# Mutating a minibinder against an amidase

The binder covers a largely helical surface of an N-acetylmuramoyl-L-alanine amidase from Thermoactinomycetaceae, where aromatic rings, prolines and alanines lie among charged side chains. Nothing here rests on measurement: every structure and every outcome is computed.

Target sequence: MERRICIDPGHGGADTGVIAFGLEEKEICLDIACRVREYLSMQGVEGRLTRSEDVALTWLERARRAEEFEAEVMISLHLSGSSDHQDSGFESYIGGCAGLTERSLQSWLHNHIAAFFRPFGIWDRGKKYDSTGAFPLLDEAVCPVIQLQLFFLTHPEEKRWCRHRPFREALAYAIAEGAIALLQQKSVK

Starting binder, 67 residues: MKEEIREFLRFLLRSQARILLAKSPDRETIVASVRSLARFFRPFLKLFGVTDDEIEEVTEEVLEEFL

In silico complex, binder last:
């Protein structure tokens, strides 16, 4: 029985996400998501993207696609942005209604990716909860959703990695490895 | 793509050494951390054809820069 992970590249279409330094969040997230799917496949895990093209999706459409796929978990990929270009770092979110299962899954994935980011000087902003309900996908999807805010596209040092192919490959590998470890935690239960 | 991945490894190990040097000048800690980081990325590096011998060469080259 194939294990199934949904990868959700944020934004798309007219919804560009953060734009900085001539780079668009939607493009970077899609590229990394495609690479994550490839690495999952190499490990015998079926990955499906909520979008494989430059199209806009509502949170409801993303949730429906994960449900149709029967995903065990969704990993939503985003970048951060700030008017203060010195804001930096990696953080992750789960829903405000998340229980112990979602918190455990977040911890496994978050800590794995935070370790990957350390040599790049991308510091760990922490594991967080969407207590205000700003991101309905996180609580409303049928499967657990972990949203990754990978780094600040508006930060001049962090953004330089966006055009570096080995970085995108290594980051995607780390996300896939973290997702596989996360699936193993679900199985142990 | 192998050569790009080798240069990426060199960059990672140098960055780790510099970060640690700024915080903790303990040489043994820097050596252990750099080697651990190379070990962490070993499966990824091998997917792109970087051999164990090459990983060791790059690792030792970087460590010599900070010794």
């Amino acid at each position: 029985m194939e294990r199934r992970i949904c990868i959700d590249p944020g934004h798309g279409g007219a919804d560009t996400g953060v734009i900085a330094f001539g780079l668009e969040e939607k493009e970077i997230c899609l590229d990394i998501a495609c690479r994550v799917r490839e690495y999952l496949s190499m490990q015998g895990v079926e990955g499906r993207l909520t979008r494989s093209e430059d199209v806009a999706l509502t949170w409801l459409e993303r949730a429906r696609r994960a449900e149709e796929f029967e995903a065990e978990v969704m990993i939503s990929l985003h970048l951060s942005g700030s008017s203060d270009h010195q804001d930096s770092g990696f953080e992750s979110y789960i829903g405000g209604c998340a229980g112990l299962t979602e918190r455990s899954l977040q911890s496994w994935l978050h800590n794995h990716i935070a370790a990957f980011f350390r040599p790049f000087g991308i510091w760990d902003r922490g594991k967080k909860y969407d207590s205000t309900g700003a991101f309905p996908l996180l609580d409303e999807a049928v499967c657990p959703v972990i949203q990754l805010q990978l780094f600040f596209l508006t930060h001049p040092e962090e953004k330089r990695w966006c055009r570096h192919r080995p970085f995108r490959e290594a980051l995607a590998y780390a996300i896939a490895e973290g997702a596989i470890a996360l699936l193993q935690q679900k199985s142990v239960k | 793509m192998k050569e790009e991945i080798r240069e990426f490894l060199r960059f990672l190990l140098r960055s780790q050494a510099r970060i640690l040097l700024a915080k903790s000048p303990d040489r043994e800690t820097i050596v252990a951390s750099v080697r651990s980081l190379a070990r962490f990325f070993r499966p990824f590096l091998k997917l792109f054809g970087v051999t164990d011998d090459e990983i060791e060469e790059v690792t030792e080259e970087v460590l010599e820069e900070f010794l």

Each step mutates the best design so far and is compared with it.

## Step 1: F11E and P43N

Does F11E with P43N make a stronger binder, a weaker binder, or no difference?

Prediction: a stronger binder. In binder helix 1, F11 rests against target W161, which E11 only grazes. Position 43, in helix 2, brushes target Y173 before and after. These contacts do not explain the gain. Removing a proline may steady the helix, but neither mutation is tested alone. Both are carried forward.

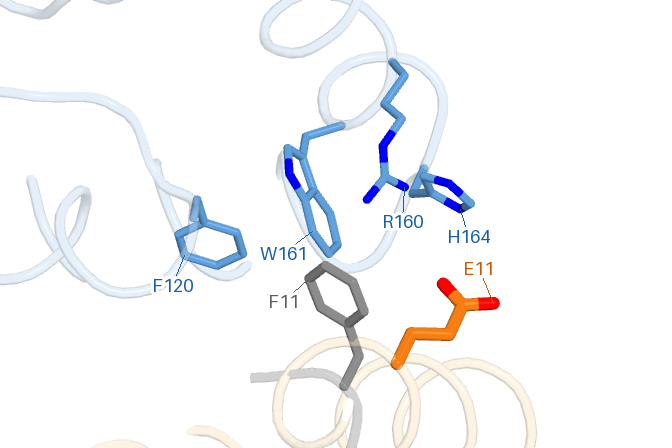
F11E beside target F120, R160, W161 and H164, with the old side chain gray, the new one orange and target residues blue. The close-ups each come from a single predicted structure, whose polar contacts are dashed; only those that persist from model to model count as bonds in the text.

## Step 2: Q16Y

Is the Q16Y variant a weaker or stronger partner for the target?

Prediction: stronger, it appears. Q16, in binder helix 1, hardly reaches target P119, whereas tyrosine settles against it. Binder F8 and S15 also gain contact with target W161. Aromatic rings pack well on proline, which plausibly accounts for the improvement. Q16Y is kept.

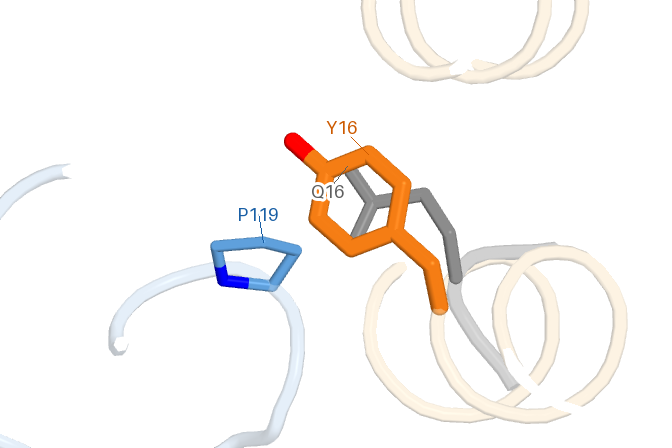
Q16Y beside target P119.

## Step 3: F8P

What is the verdict on F8P?

Prediction: highly detrimental. F8, in binder helix 1, nestles among target F120, W161, P166, F167 and A170. With proline, the binder cannot be placed reliably. Proline removes the ring from this nonpolar cluster and probably distorts the helix too. F8 stays.

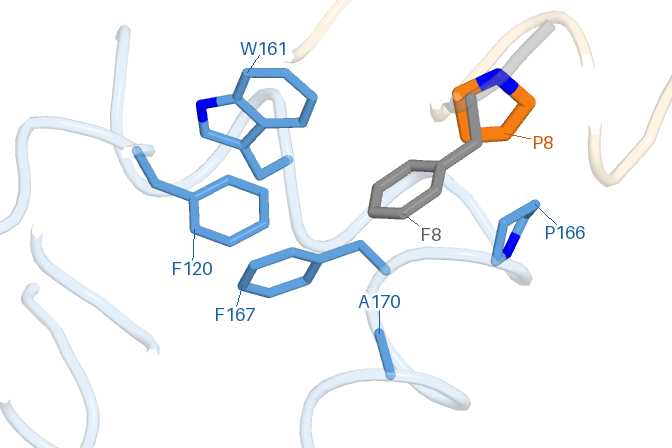
F8P laid onto the earlier design's pose, with target F120, W161, P166, F167 and A170.

## Step 4: F44H

Does the F44H variant bind less well than the best design so far?

Prediction: yes, far less well. In binder helix 2, histidine meets target E169, A170 and Y173, just as phenylalanine does. Elsewhere, binder E4 gains a salt bridge to target R165, but several contacts vanish, including binder F8 with target W161 and binder L47 with target Y173. A smaller, more polar ring probably suits this spot poorly. F44 stays.

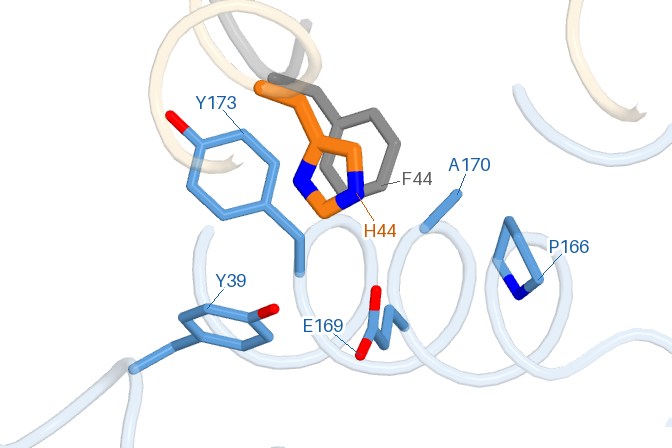
F44H near target E169, A170 and Y173.

## Step 5: F41M and F44L

Would F41M with F44L disrupt binding?

Prediction: yes, severely. In binder helix 2, F41 lies against target F116 and F120, and F44 against target E169, A170 and Y173. The variant has no dependable modelled position. Aliphatic chains may fail to replace the broad ring faces, though the blame cannot be divided. Both mutations are dropped.

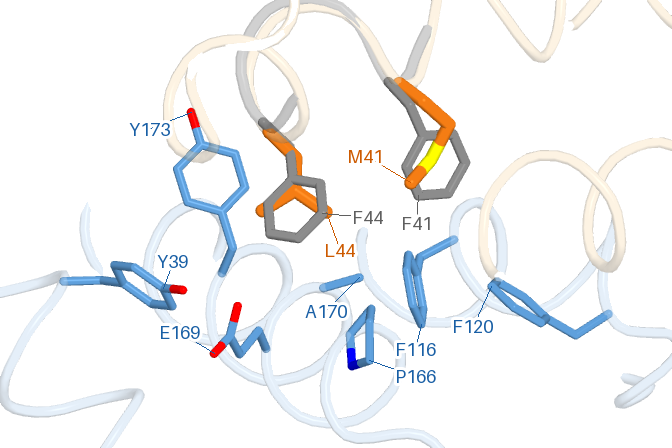
F41M and F44L near target F116, F120, E169, A170 and Y173.

## Step 6: F48Y

Where does F48Y belong: stronger binder, weaker binder, or no change?

Prediction: weaker binder. F48, in binder helix 2, leans on target E169, while tyrosine forms hydrogen bonds to target Y39 and E169. Those bonds may not repay the cost of stripping water from the polar groups. F48 stays.

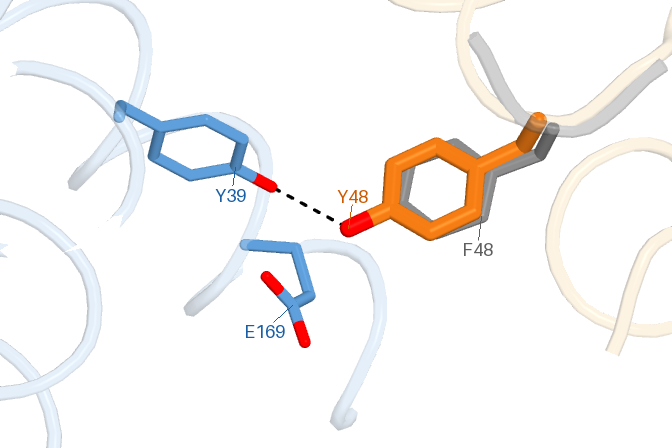
F48Y beside target Y39 and E169.

## Step 7: M1R

Does M1R make the binder a weaker or stronger partner?

Prediction: weaker, it seems. M1, in the binder's opening loop, rests on target R165 and P166. Arginine trades this packing for a salt bridge to target E169, while binder E4 pairs with target R165 and touches target P166. Salt bridges near solvent often contribute little, perhaps less here than the packing they replace. M1 stays.

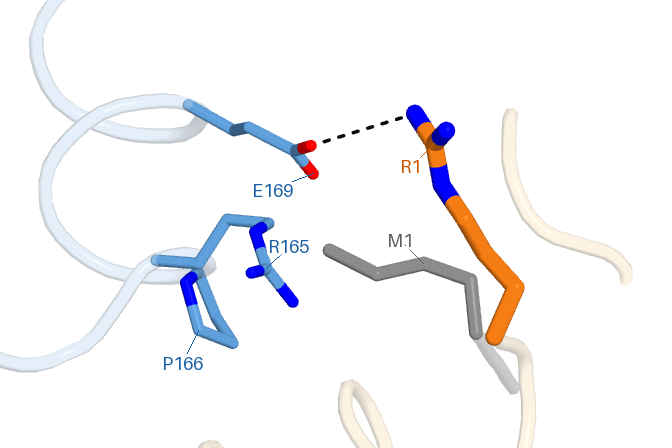
M1R near target R165, P166 and E169.

## Step 8: L12Y and F48L

What is the verdict on L12Y with F48L?

Prediction: strongly detrimental. L12, in binder helix 1, covers target P119 and F120, while binder F48 meets target E169. After the mutations, no trustworthy arrangement of the complex emerges. Tyrosine may be too bulky at position 12, but losing the ring at 48 could also matter. Neither is kept.

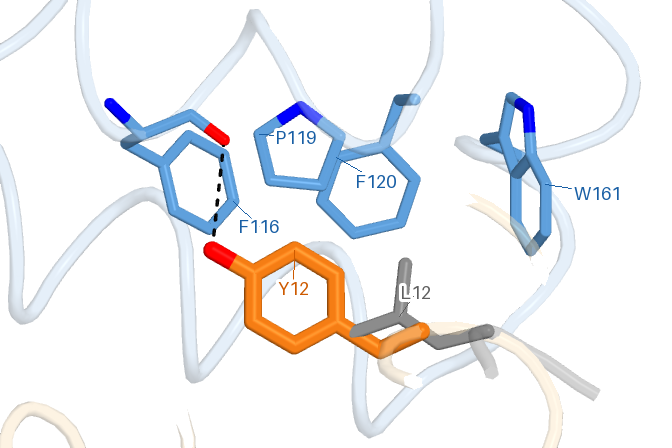
L12Y near target F116, P119, F120 and W161.

## Step 9: I19V and F44L

Does the variant with I19V and F44L bind less well than the best design so far?

Prediction: yes, much less well. Shortening I19, in binder helix 1, ends its faint contact with target P119, F120 and G121. Binder L44 keeps target A170 and Y173 but loses E169, and binder F8 shifts from target A170 to H164. F44L is shared with step 5, which makes it the likelier cause without proving it. Both mutations are dropped.

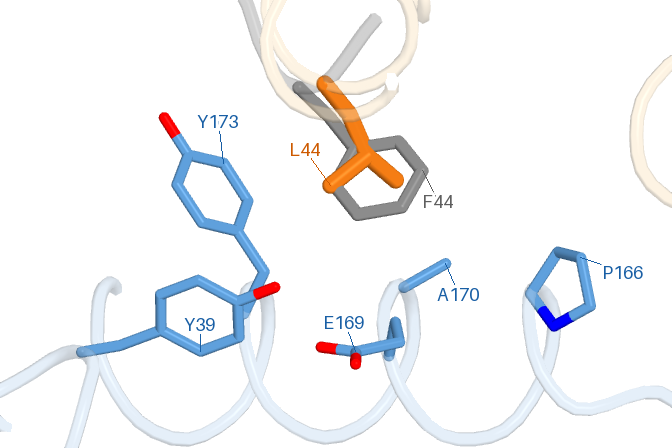
F44L near target E169, A170 and Y173.

## Step 10: M1L

Would M1L disrupt binding?

Prediction: yes, binding suffers. At the binder's first position, leucine keeps target R165 but, like arginine, loses P166. Methionine's flexible, unbranched, nonpolar chain may fit this edge better than either. M1 stays.

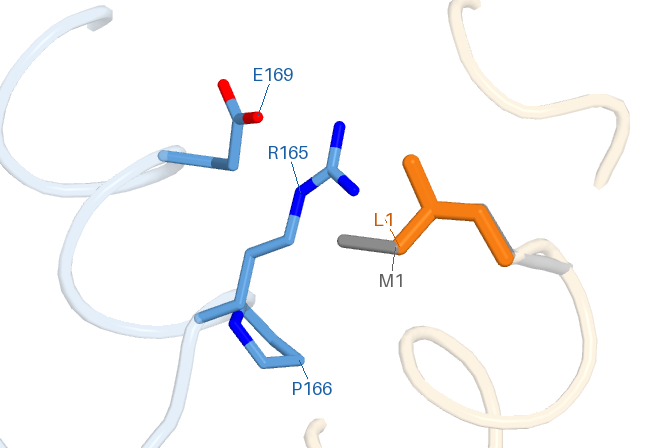
M1L near target R165, P166 and E169.

## Step 11: F8Y

Which bin suits F8Y: stronger binder, weaker binder, or no change?

Prediction: a far weaker binder. Tyrosine adds only a hydroxyl to binder F8, yet the model no longer finds a convincing placement. The cluster around target F120, W161 and F167 probably lacks the room or a polar partner for it. F8 stays.

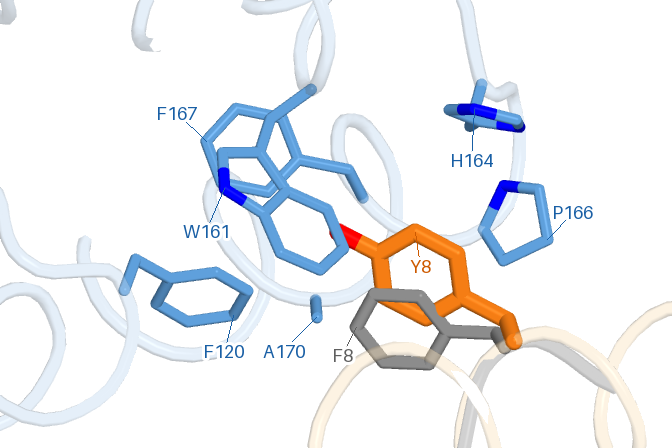
F8Y laid onto the earlier design's pose, with target F120, W161, H164, P166, F167 and A170.

## Step 12: F8K

Is the F8K variant a weaker or stronger partner?

Prediction: much weaker, it appears. Binder F8's snug seat again gives way to an uncertain pose. Lysine would bring a charge among the target's nonpolar side chains, which is likely to be costly. F8 stays.

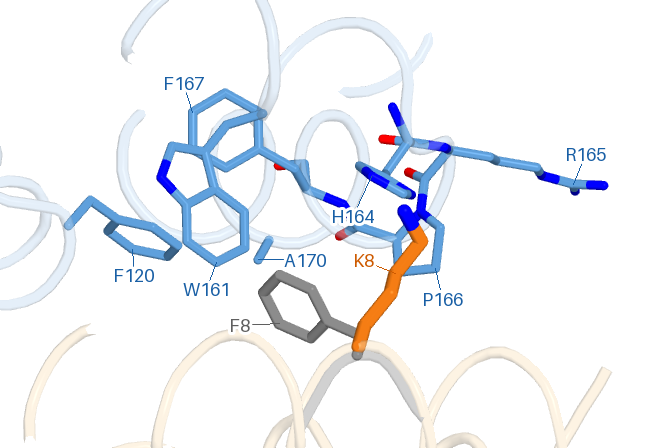
F8K laid onto the earlier design's pose, with target F120, W161, P166 and F167.

## Step 13: L37A

What is the verdict on L37A?

Prediction: highly beneficial. In binder helix 2, alanine touches target P119 as leucine does. Binder F40 now reaches target H112 and A115, and binder N43 settles against target Y173, although binder F48 leaves target E169. The smaller side chain may let the helix seat more closely. L37A is carried forward.

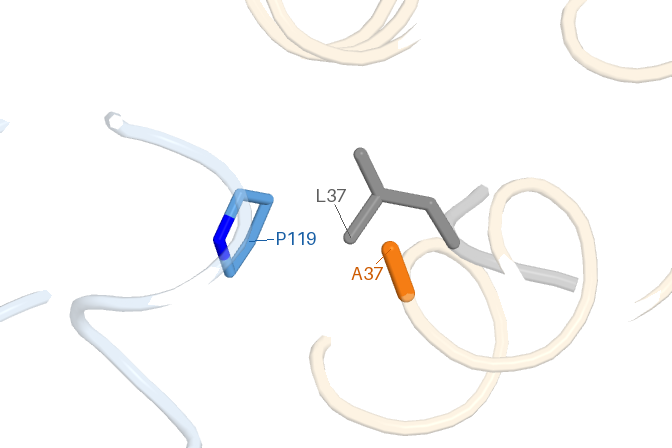
L37A beside target P119.

## Step 14: F8M and L47M

Does the variant with F8M and L47M bind less well than the best design so far?

Prediction: yes, far less well. Binder M8 retains target P166 and F167 but gives up F120, W161 and A170. In binder helix 2, M47 preserves leucine's contacts with target Y39, M42 and Y173. The lost packing points to F8M, although it is not tested alone. Neither is kept.

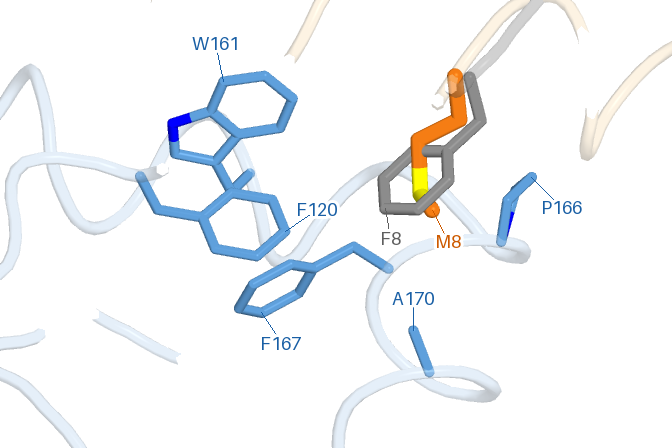
F8M among target F120, W161, P166, F167 and A170.

## Step 15: L12V and I30V

Would L12V with I30V disrupt binding?

Prediction: no, binding looks about the same. Binder V12 keeps target F120 and exchanges P119 for W161, possibly an even trade. Position 30, in binder helix 2, has no lasting target contact with either side chain. The pair is not adopted.

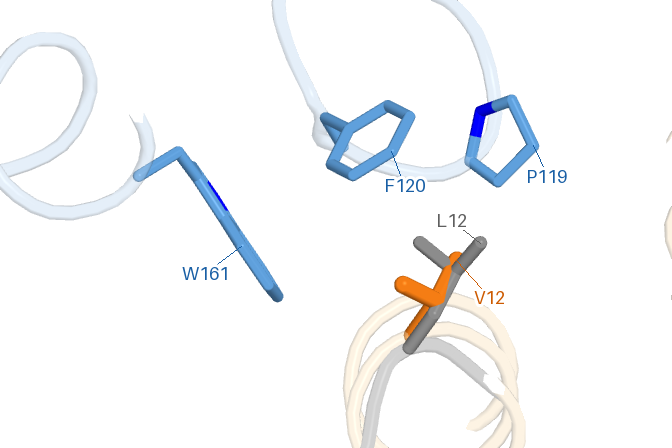
L12V near target P119, F120 and W161.

## Step 16: S36G

Does S36G count as a stronger binder, a weaker binder, or no change?

Prediction: essentially no change. Neither serine nor glycine at this position in binder helix 2 engages the target steadily. Glycine can loosen a helix, but no penalty is evident here. S36 stays.

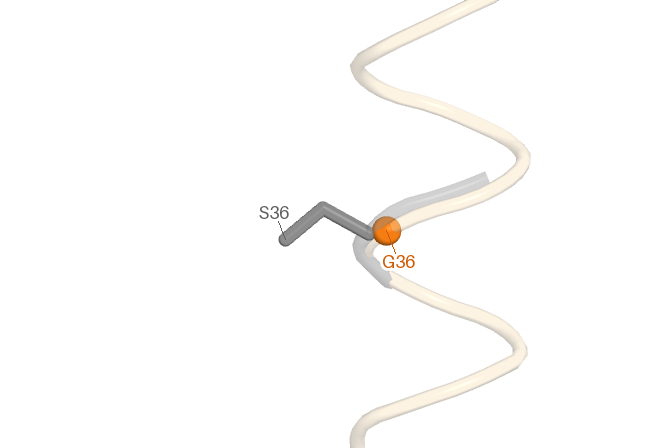
S36G, with no target residue close enough to be drawn.

## The resulting design

The best design overall comes from step 13 and carries F11E, Q16Y, L37A and P43N. It is predicted to bind far better than the start, with a confidently modelled interface.

Final sequence: MKEEIREFLRELLRSYARILLAKSPDRETIVASVRSAARFFRNFLKLFGVTDDEIEEVTEEVLEEFL

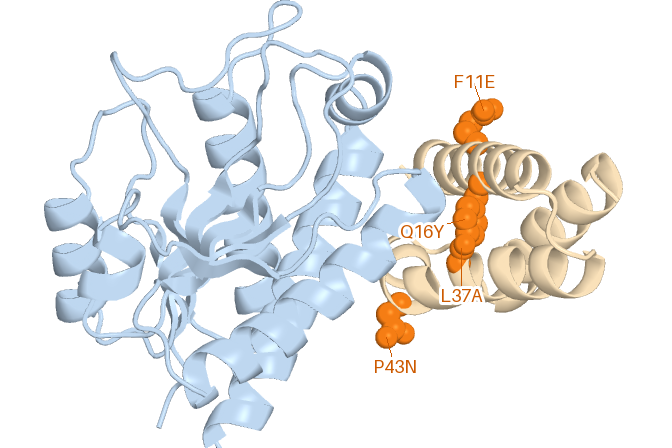
The final complex, with the target pale blue, the binder pale orange and side chains that differ from the start as orange spheres.

## What this target wants

The predictions favor a nonpolar face built around phenylalanines. Binder F8 fills the cluster of target F120, W161, P166, F167 and A170, and binder F44 lies on target E169, A170 and Y173. Every variant replacing either fares far worse. Binder F40 and F41 extend the aromatic face over target F116, and binder L47 covers target Y39, M42 and Y173, though their separate contributions are untested.

Around target P119, the predictions favor tyrosine at binder position 16, a small alanine at 37 and a modest aliphatic side chain at 12. They prefer methionine at binder position 1, and E11 with N43 as a pair. They argue against proline, a hydroxyl or a positive charge at binder position 8, against histidine at 44, and against trading packing for hydrogen bonds or salt bridges to target E169.